# A minibinder on the loops of YbgC

The surface we set out from was a group of loops on the bacterial acyl-CoA thioesterase YbgC, bordered by strands and a helix. A 94-residue minibinder covered it with two helices. Every structure here, and every verdict on whether a change strengthened, weakened or maintained binding, came from computation rather than measurement.

The target sequence: MEKIHVYERDAYYYETDKMSVVHHSNYIRWFEEARVNFMKKVGYPYDFMESQGIMMPVLSAQCSYKNSVHFGDTVLIYASISKFNGFKMEVQYKICDKKTGELRATGSTTHCFTDMSMKPLRIKKNHPEIFKIFDEVSPTELF

The starting binder: HKKKKSKKEEEEEKRDKKEDEIYSVAMKILRGFKTEEAQDVVYEKMDKMADDDKLSLEEKIDKSEKILNEHFDDISMSKKEIDELIDEMRKIIQ

Predicted starting complex, target first:
Amino acid sequence: MEKIHVYERDAYYYETDKMSVVHHSNYIRWFEEARVNFMKKVGYPYDFMESQGIMMPVLSAQCSYKNSVHFGDTVLIYASISKFNGFKMEVQYKICDKKTGELRATGSTTHCFTDMSMKPLRIKKNHPEIFKIFDEVSPTELF
Amino acid sequence: HKKKKSKKEEEEEKRDKKEDEIYSVAMKILRGFKTEEAQDVVYEKMDKMADDDKLSLEEKIDKSEKILNEHFDDISMSKKEIDELIDEMRKIIQ
């Protein structure tokens, strides 16, 4: 199974300031887009997980800004599961310019697993198939 | 159309639901750990204990209490708060 997944997107005009620079807050949203894509690619899109009674809320997010992205740029956003133990998960991201390969940003998000009432859920016991997939693709170094 | 469950299957479901409820309470305590390193160590101990099919639910709670007391200094919660959550676990099986 692929352990690193790439998500491609353009920087949109509304995401930029007067100088055509993507506002730093958008990178967190881009990480979410890449994570949604990752989950779809491994066979557990968010809507399927939720239909099975699993929520995966974000506990933390961080981003390190290396080089600005501008309106009209196309980026490749790489994602991998860097940590997973069934209680928590960490996803790592890097954003690279598609044309040049230049690193634009790095980041991570941390997650827990809950039922639909936001109570901690033991996926190892209650959802062994998804546990097996996440355990299989982790830990994966993105760098 | 409804499939009838045996009495044994109903008792297993009740135990499984109680185990899930106990797990949920334990994870509230784990979220209160001061560092990820300490949290990971304790989670690993508790996960291994939770997998032990030979333990009753009460034995699992007793072992959880022991593990948490051994790591009390790693938790940002007060002793009183931790004891209240452990009592909550015990109430689930009563």

Each variant was built on the best design so far, the incumbent, and compared with it. All changes were in the binder.

## Around target Phe87

We began with p.Arg31Phe and p.Tyr43Phe. Arg31, in helix 1, only grazed target Phe87, Cys112, Thr114 and Pro120. Tyr43, in helix 2, rested on target Asn85 and Phe87 and hydrogen-bonded to the Asn85 backbone. Predicted affinity was higher, and this variant became the incumbent. Phe31 packed against Phe87 and Cys112, while Phe43 kept its packing without the hydrogen bond. Better nonpolar contact may have helped, though neither change could claim the credit alone.

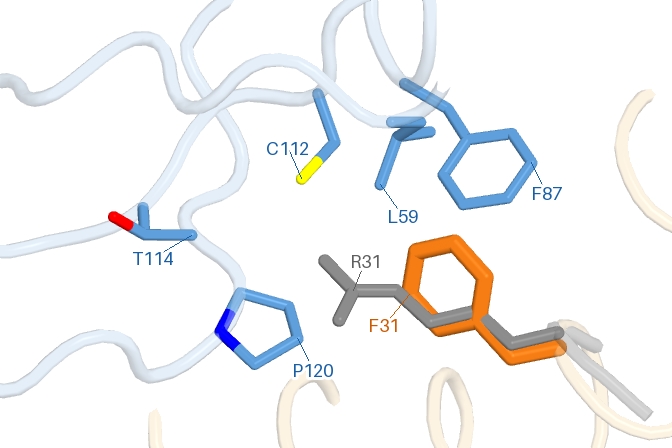
Here p.Arg31Phe is shown near target Phe87 and Cys112, with the old side chain gray, the new one orange and target residues blue. The close-ups each come from a single predicted structure, whose polar contacts are dashed; some don't hold up in repeat predictions, and the text doesn't count them.

Next, p.Phe31Leu replaced that ring on target Phe87 and Cys112. The variant looked like neither a better nor a worse binder in the prediction, so Phe31 stayed. Leucine reached target Leu59 and Phe87, suggesting that a sizeable hydrophobic side chain could serve without being aromatic.

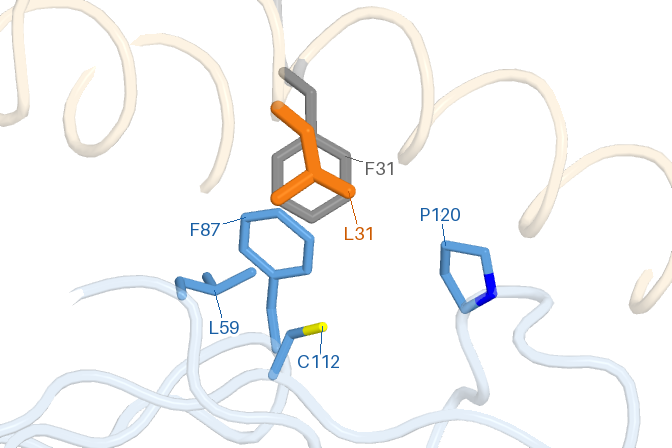
The p.Phe31Leu change beside target Leu59, Phe87 and Cys112.

## Along the target's Pro120 to Lys125 stretch

Binder Tyr23, in helix 1, lay across target Pro120, Leu121 and Arg122. We paired p.Tyr23Phe with p.Phe31Val, at the Phe87 and Cys112 contact. This variant was predicted to bind far worse. Phe23 lost Pro120, and Val31, probably too short, had no lasting target contact. Either loss could have mattered.

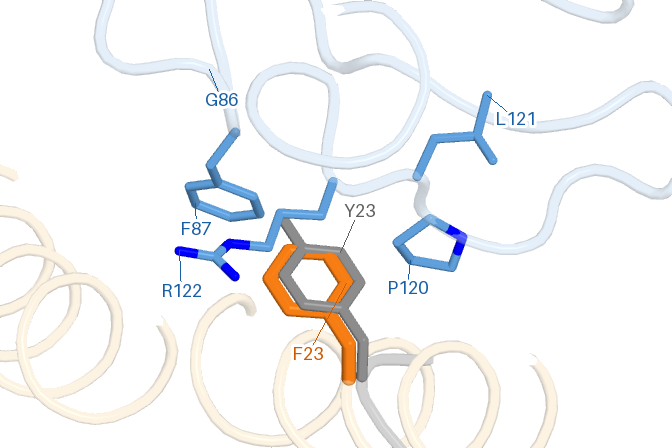
The p.Tyr23Phe change beside target Pro120, Leu121 and Arg122.

Then p.Tyr23Trp enlarged the same ring, while p.Asp51Val replaced a helix 2 residue salt-bridged to target Arg122 and Lys124. The computed effect on binding was a large reduction. Trp23 touched only Arg122, and Val51 scarcely reached it. Poorer ring fit and lost charge pairing were both plausible causes.

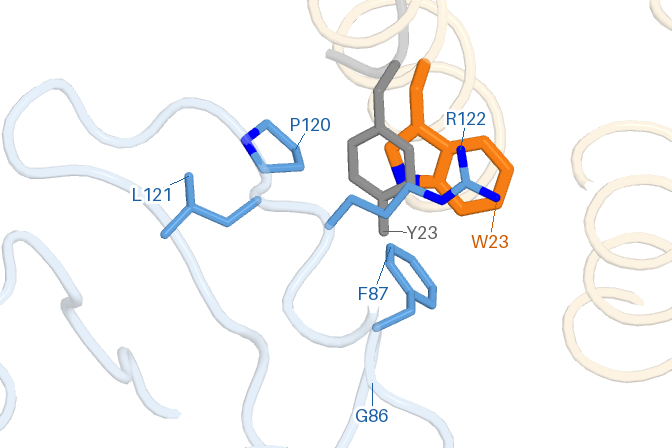
The p.Tyr23Trp change with target Pro120, Leu121 and Arg122.

We returned to p.Tyr23Phe, now with p.Gln39Trp. Gln39, in helix 2, had packed on target Phe87 and hydrogen-bonded to Lys88. Predicted affinity was much lower. Trp39 lay against Asn85, Phe87 and Lys88 without that bond, and Phe23 touched Phe87 and Arg122 but left Pro120 and Leu121. Binder Phe31 also slipped off Phe87, hinting that the added bulk disturbed the fit.

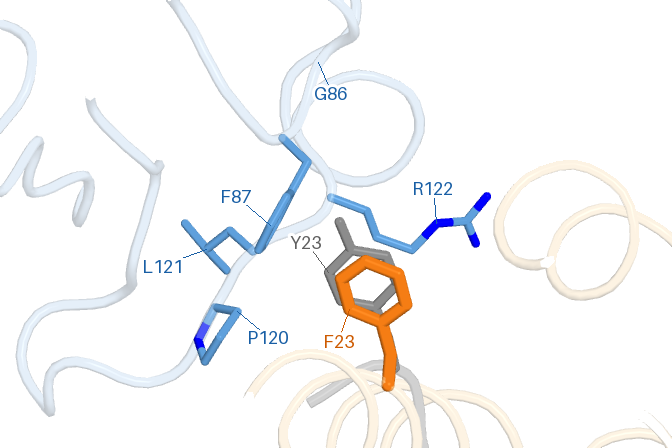
The p.Tyr23Phe change near target Phe87, Pro120 and Arg122.

On its own, p.Asp51Arg reversed the charge that had paired with target Arg122 and Lys124. The modelled variant looked like a far worse binder. The salt bridges vanished and Arg51 sat near the equally positive Lys124, so repulsion probably compounded the lost attraction.

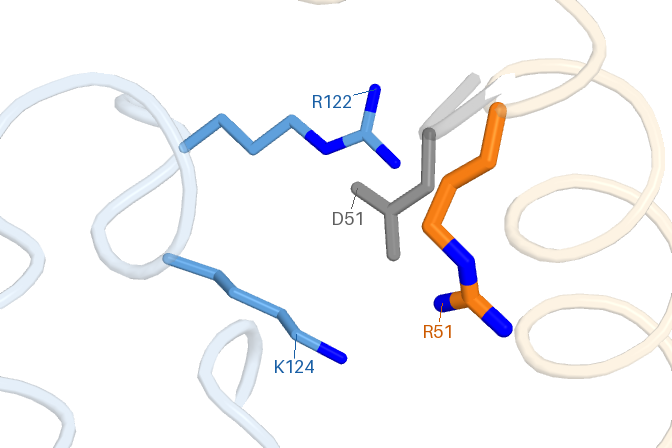
The p.Asp51Arg change facing target Arg122 and Lys124.

Next came p.Asp16Gln with p.Tyr23Val. Asp16, in helix 1, had packed on target Lys125 and formed a hydrogen bond with it involving the backbone; Tyr23 still spanned Pro120 to Arg122. The variant was expected to bind much less well. Gln16 merely brushed Lys125, Val23 retained only Arg122, and binder Asp20 lost its salt bridge to Lys125. Helix 1 seemed to have loosened at several points.

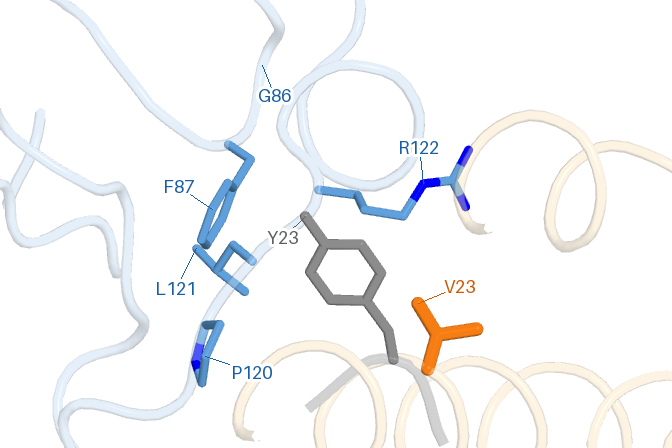
The p.Tyr23Val change beside target Pro120, Leu121 and Arg122.

## Binder loops and the charged face of helix 2

The changes p.Ser6Thr and p.Ser76Ala fell in binder loops, where neither serine had a stable target contact. They did essentially nothing to predicted binding and were not kept. The replacements also stayed clear of the target, which likely explained the indifference.

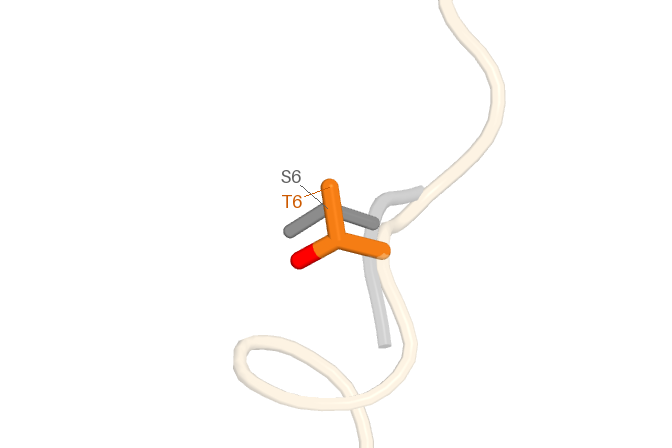
The p.Ser6Thr change, with no target residue near enough to draw.

With p.Asp51Asn, the partner of target Arg122 and Lys124 kept its size but lost its charge. Computed affinity was far lower. Asn51 hydrogen-bonded to Arg122 but formed no salt bridge. Together with the valine and arginine variants, this pointed to the negative charge itself as the requirement.

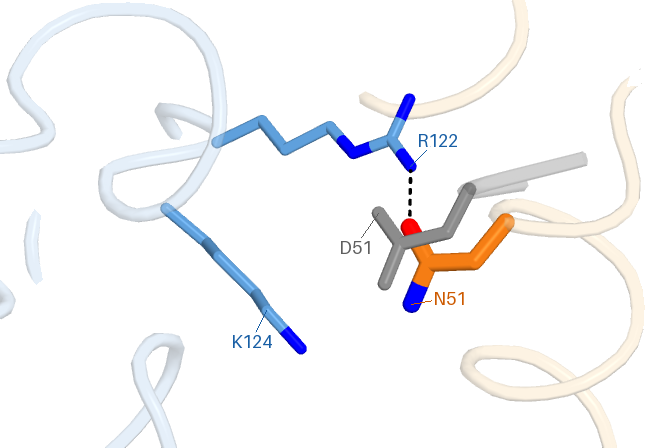
The p.Asp51Asn change facing target Arg122 and Lys124.

One helical turn away, binder Asp47 also salt-bridged to target Arg122 and Lys124, with a backbone hydrogen bond to Arg122. We lengthened it with p.Asp47Glu. In the prediction, this looked like a worse binder. Glu47 kept only the Arg122 salt bridge, so the extra methylene probably misplaced an otherwise suitable charge.

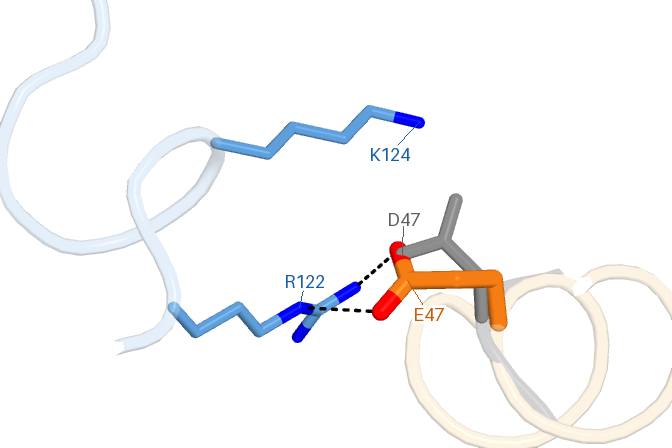
The p.Asp47Glu change facing target Arg122 and Lys124.

## Across both helices

In helix 2 we combined p.Glu36Pro and p.Phe43Ile. In the incumbent, Glu36 paired with target Lys88, and Phe43 rested on Asn85 and Phe87. The variant was modelled as binding far worse. Pro36 made no steady contact, while Ile43 kept the same partners. The lost salt bridge, proline's effect on the helix or the missing ring could each have contributed.

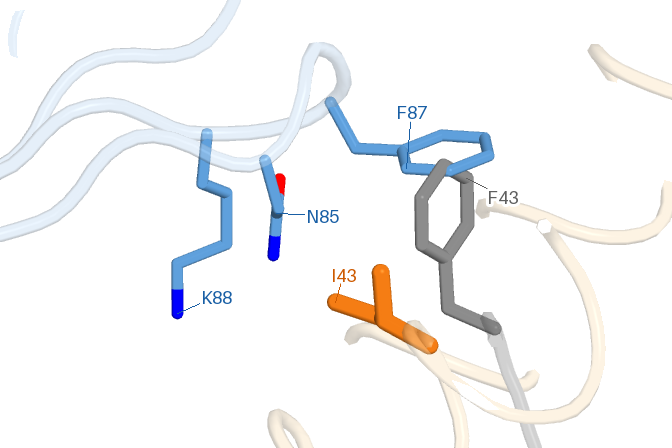
The p.Phe43Ile change beside target Asn85 and Phe87.

Then p.Tyr23Val returned with p.Leu30His, altering the helix 1 contacts with target Pro120 to Arg122 and with Phe87, respectively. Their predicted effect was to reduce binding sharply. The binder could not be placed with confidence, so new contacts were unreadable. Weakening both hydrophobic contacts at once may have been too much.

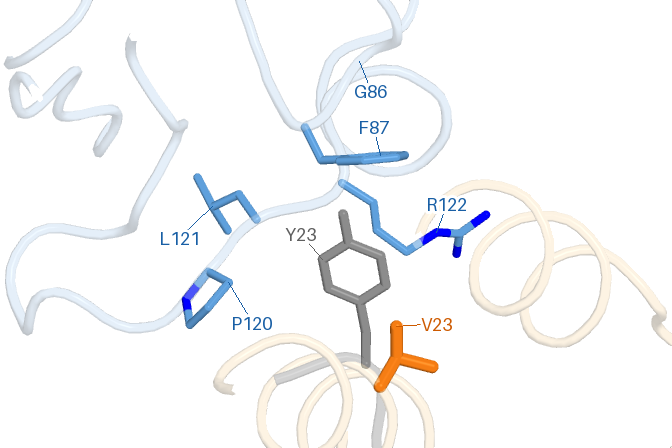
The p.Tyr23Val change with target Phe87, Pro120 and Arg122.

Next were p.Asp20Glu and p.Asp47Asn. Asp20 had salt-bridged to target Lys125 and hydrogen-bonded to Asn126, while Asp47 held Arg122 and Lys124. Predicted affinity fell far below the incumbent's. Again no reliable arrangement emerged. Lengthening one acid and neutralizing the other might have disrupted both charged sites, but their shares were unknown.

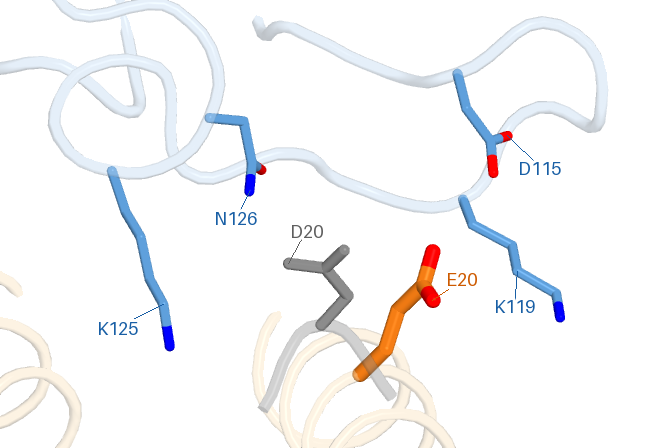
The p.Asp20Glu change near target Lys125 and Asn126.

The change p.Asp40Tyr replaced a helix 2 residue that by now hardly touched target Asn85. Computationally, the variant looked no better and no worse, and we kept Asp40. Tyr40 packed against target Lys83, Asn85, Phe87 and Lys88, so the contacts did not explain the absence of a gain.

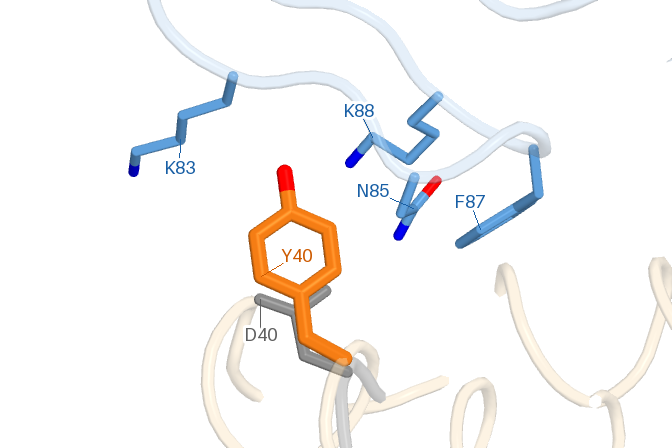
The p.Asp40Tyr change among target Lys83, Asn85, Phe87 and Lys88.

We then tried p.Asp16Asn, at the target Lys125 contact, with p.Ala50Gly, where alanine only skimmed Arg122. The variant was predicted to bind about as well, and the incumbent stood. Asn16 preserved the packing and backbone hydrogen bond, and Gly50 remained marginal. Charge at binder position 16 therefore seemed dispensable.

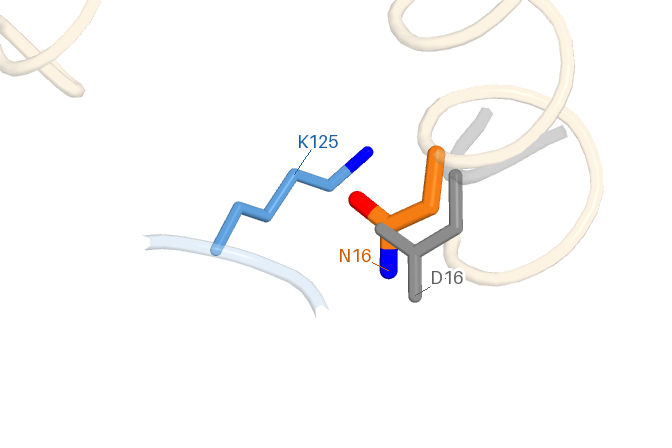
The p.Asp16Asn change beside target Lys125.

With p.Tyr23Ile and p.Phe43Val, branched side chains replaced the rings on target Pro120 to Arg122 and on Asn85 and Phe87. The expected effect was a steep reduction in binding. Both new residues touched only Phe87, while binder Phe31 and Gln39 lost it. The smaller side chains probably could not cover the same surface.

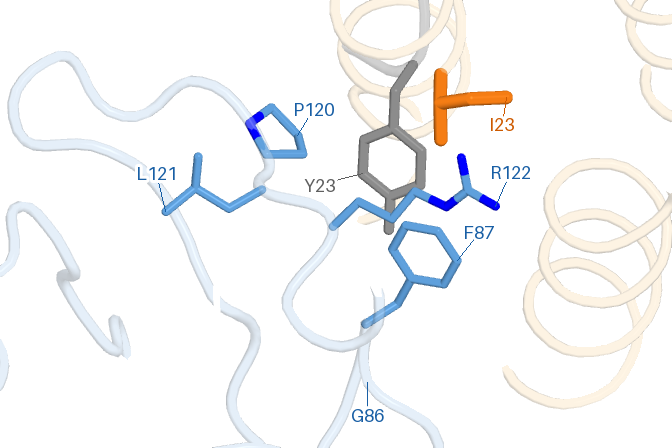
The p.Tyr23Ile change near target Phe87, Pro120 and Arg122.

Next came p.Asp20Ser and p.Ser24Asp. Asp20 had engaged target Lys125 and Asn126, while Ser24 lightly touched Lys119 and Pro120. Modelled affinity was much lower. Ser20 had no persistent contact, and Asp24 packed on Lys119 without a salt bridge. An acid one turn along apparently could not stand in for Asp20.

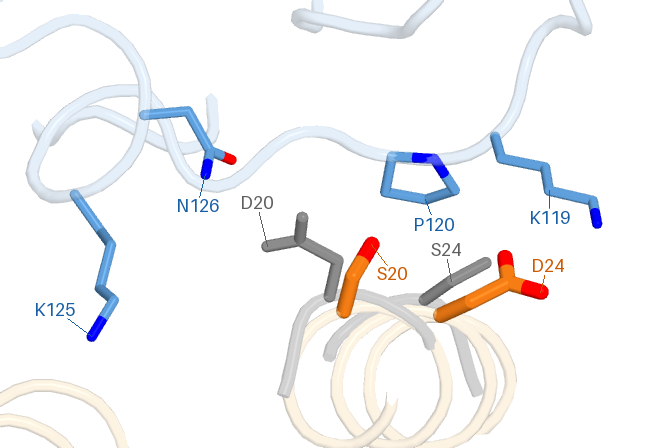
The p.Ser24Asp and p.Asp20Ser changes near target Lys119, Pro120, Lys125 and Asn126.

## Beside target Phe87 and Lys88

We paired p.Gly32Asn, at a helix 1 position without steady target contact, with p.Gln39Glu, where glutamine touched target Phe87 and hydrogen-bonded to Lys88. The predicted complex looked like that of a better binder, and it became the incumbent. Glu39 packed on both residues and salt-bridged to Lys88, which binder Glu36 released. That pairing was a plausible cause, although Asn32, still out of contact, could have contributed indirectly.

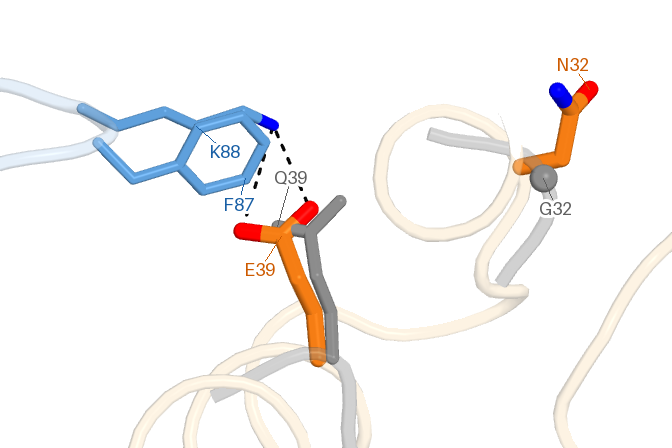
The p.Gln39Glu and p.Gly32Asn changes, with target Phe87 and Lys88.

Then p.Met27Ala trimmed a helix 1 side chain that lay on target Phe87 and Pro120. The variant was predicted to bind better and was kept. Ala27 touched only Pro120, so contacts alone did not account for the gain. Relief of crowding was one possibility.

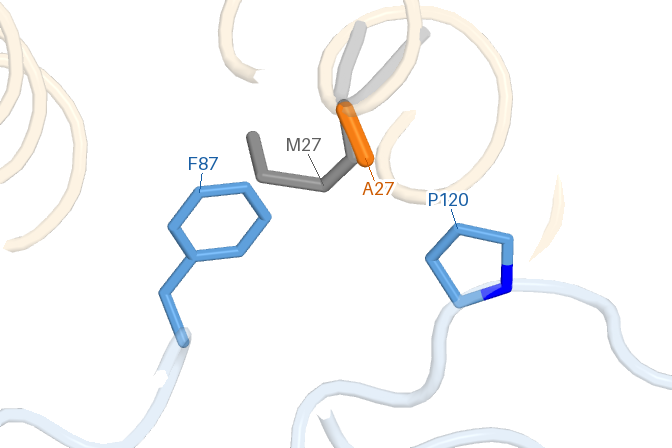
The p.Met27Ala change beside target Phe87 and Pro120.

## What this surface asked of a binder

That variant was the best overall, carrying p.Met27Ala, p.Arg31Phe, p.Gly32Asn, p.Gln39Glu and p.Tyr43Phe. It was predicted to bind far better than the start, with a confidently modelled interface.

The final binder: HKKKKSKKEEEEEKRDKKEDEIYSVAAKILFNFKTEEAEDVVFEKMDKMADDDKLSLEEKIDKSEKILNEHFDDISMSKKEIDELIDEMRKIIQ

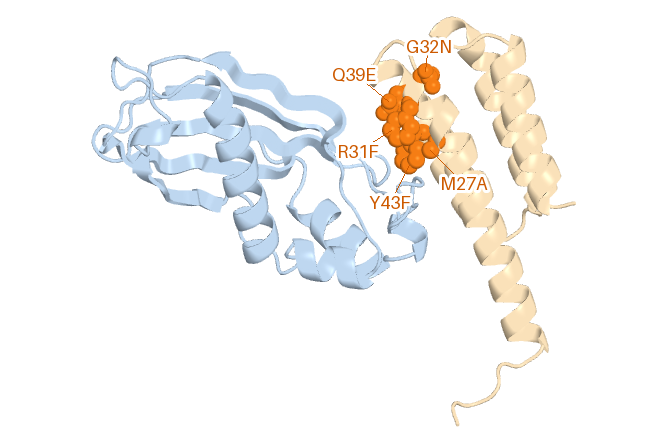
The final complex, with the target pale blue, the binder pale orange and side chains differing from the start as orange spheres.

The predictions favored a hydrophobic center flanked by acids. Around target Phe87, that meant binder Leu30, Phe43 and phenylalanine or leucine at 31, with a small alanine at 27 against target Pro120. They favored keeping Tyr23 across target Pro120 to Arg122: every variant replacing it fared far worse, although each carried a second change.

For the target's basic residues, they favored binder Asp47 and Asp51 against Arg122 and Lys124, Asp20 against Lys125, and Glu39 against Lys88. The clearest things to avoid were neutralizing or reversing Asp51 and lengthening Asp47. Paired changes also cautioned against valine at 31 or 43, tryptophan at 39 and proline at 36. Above all, the predictions favored well-placed charge and fitting shape over added bulk.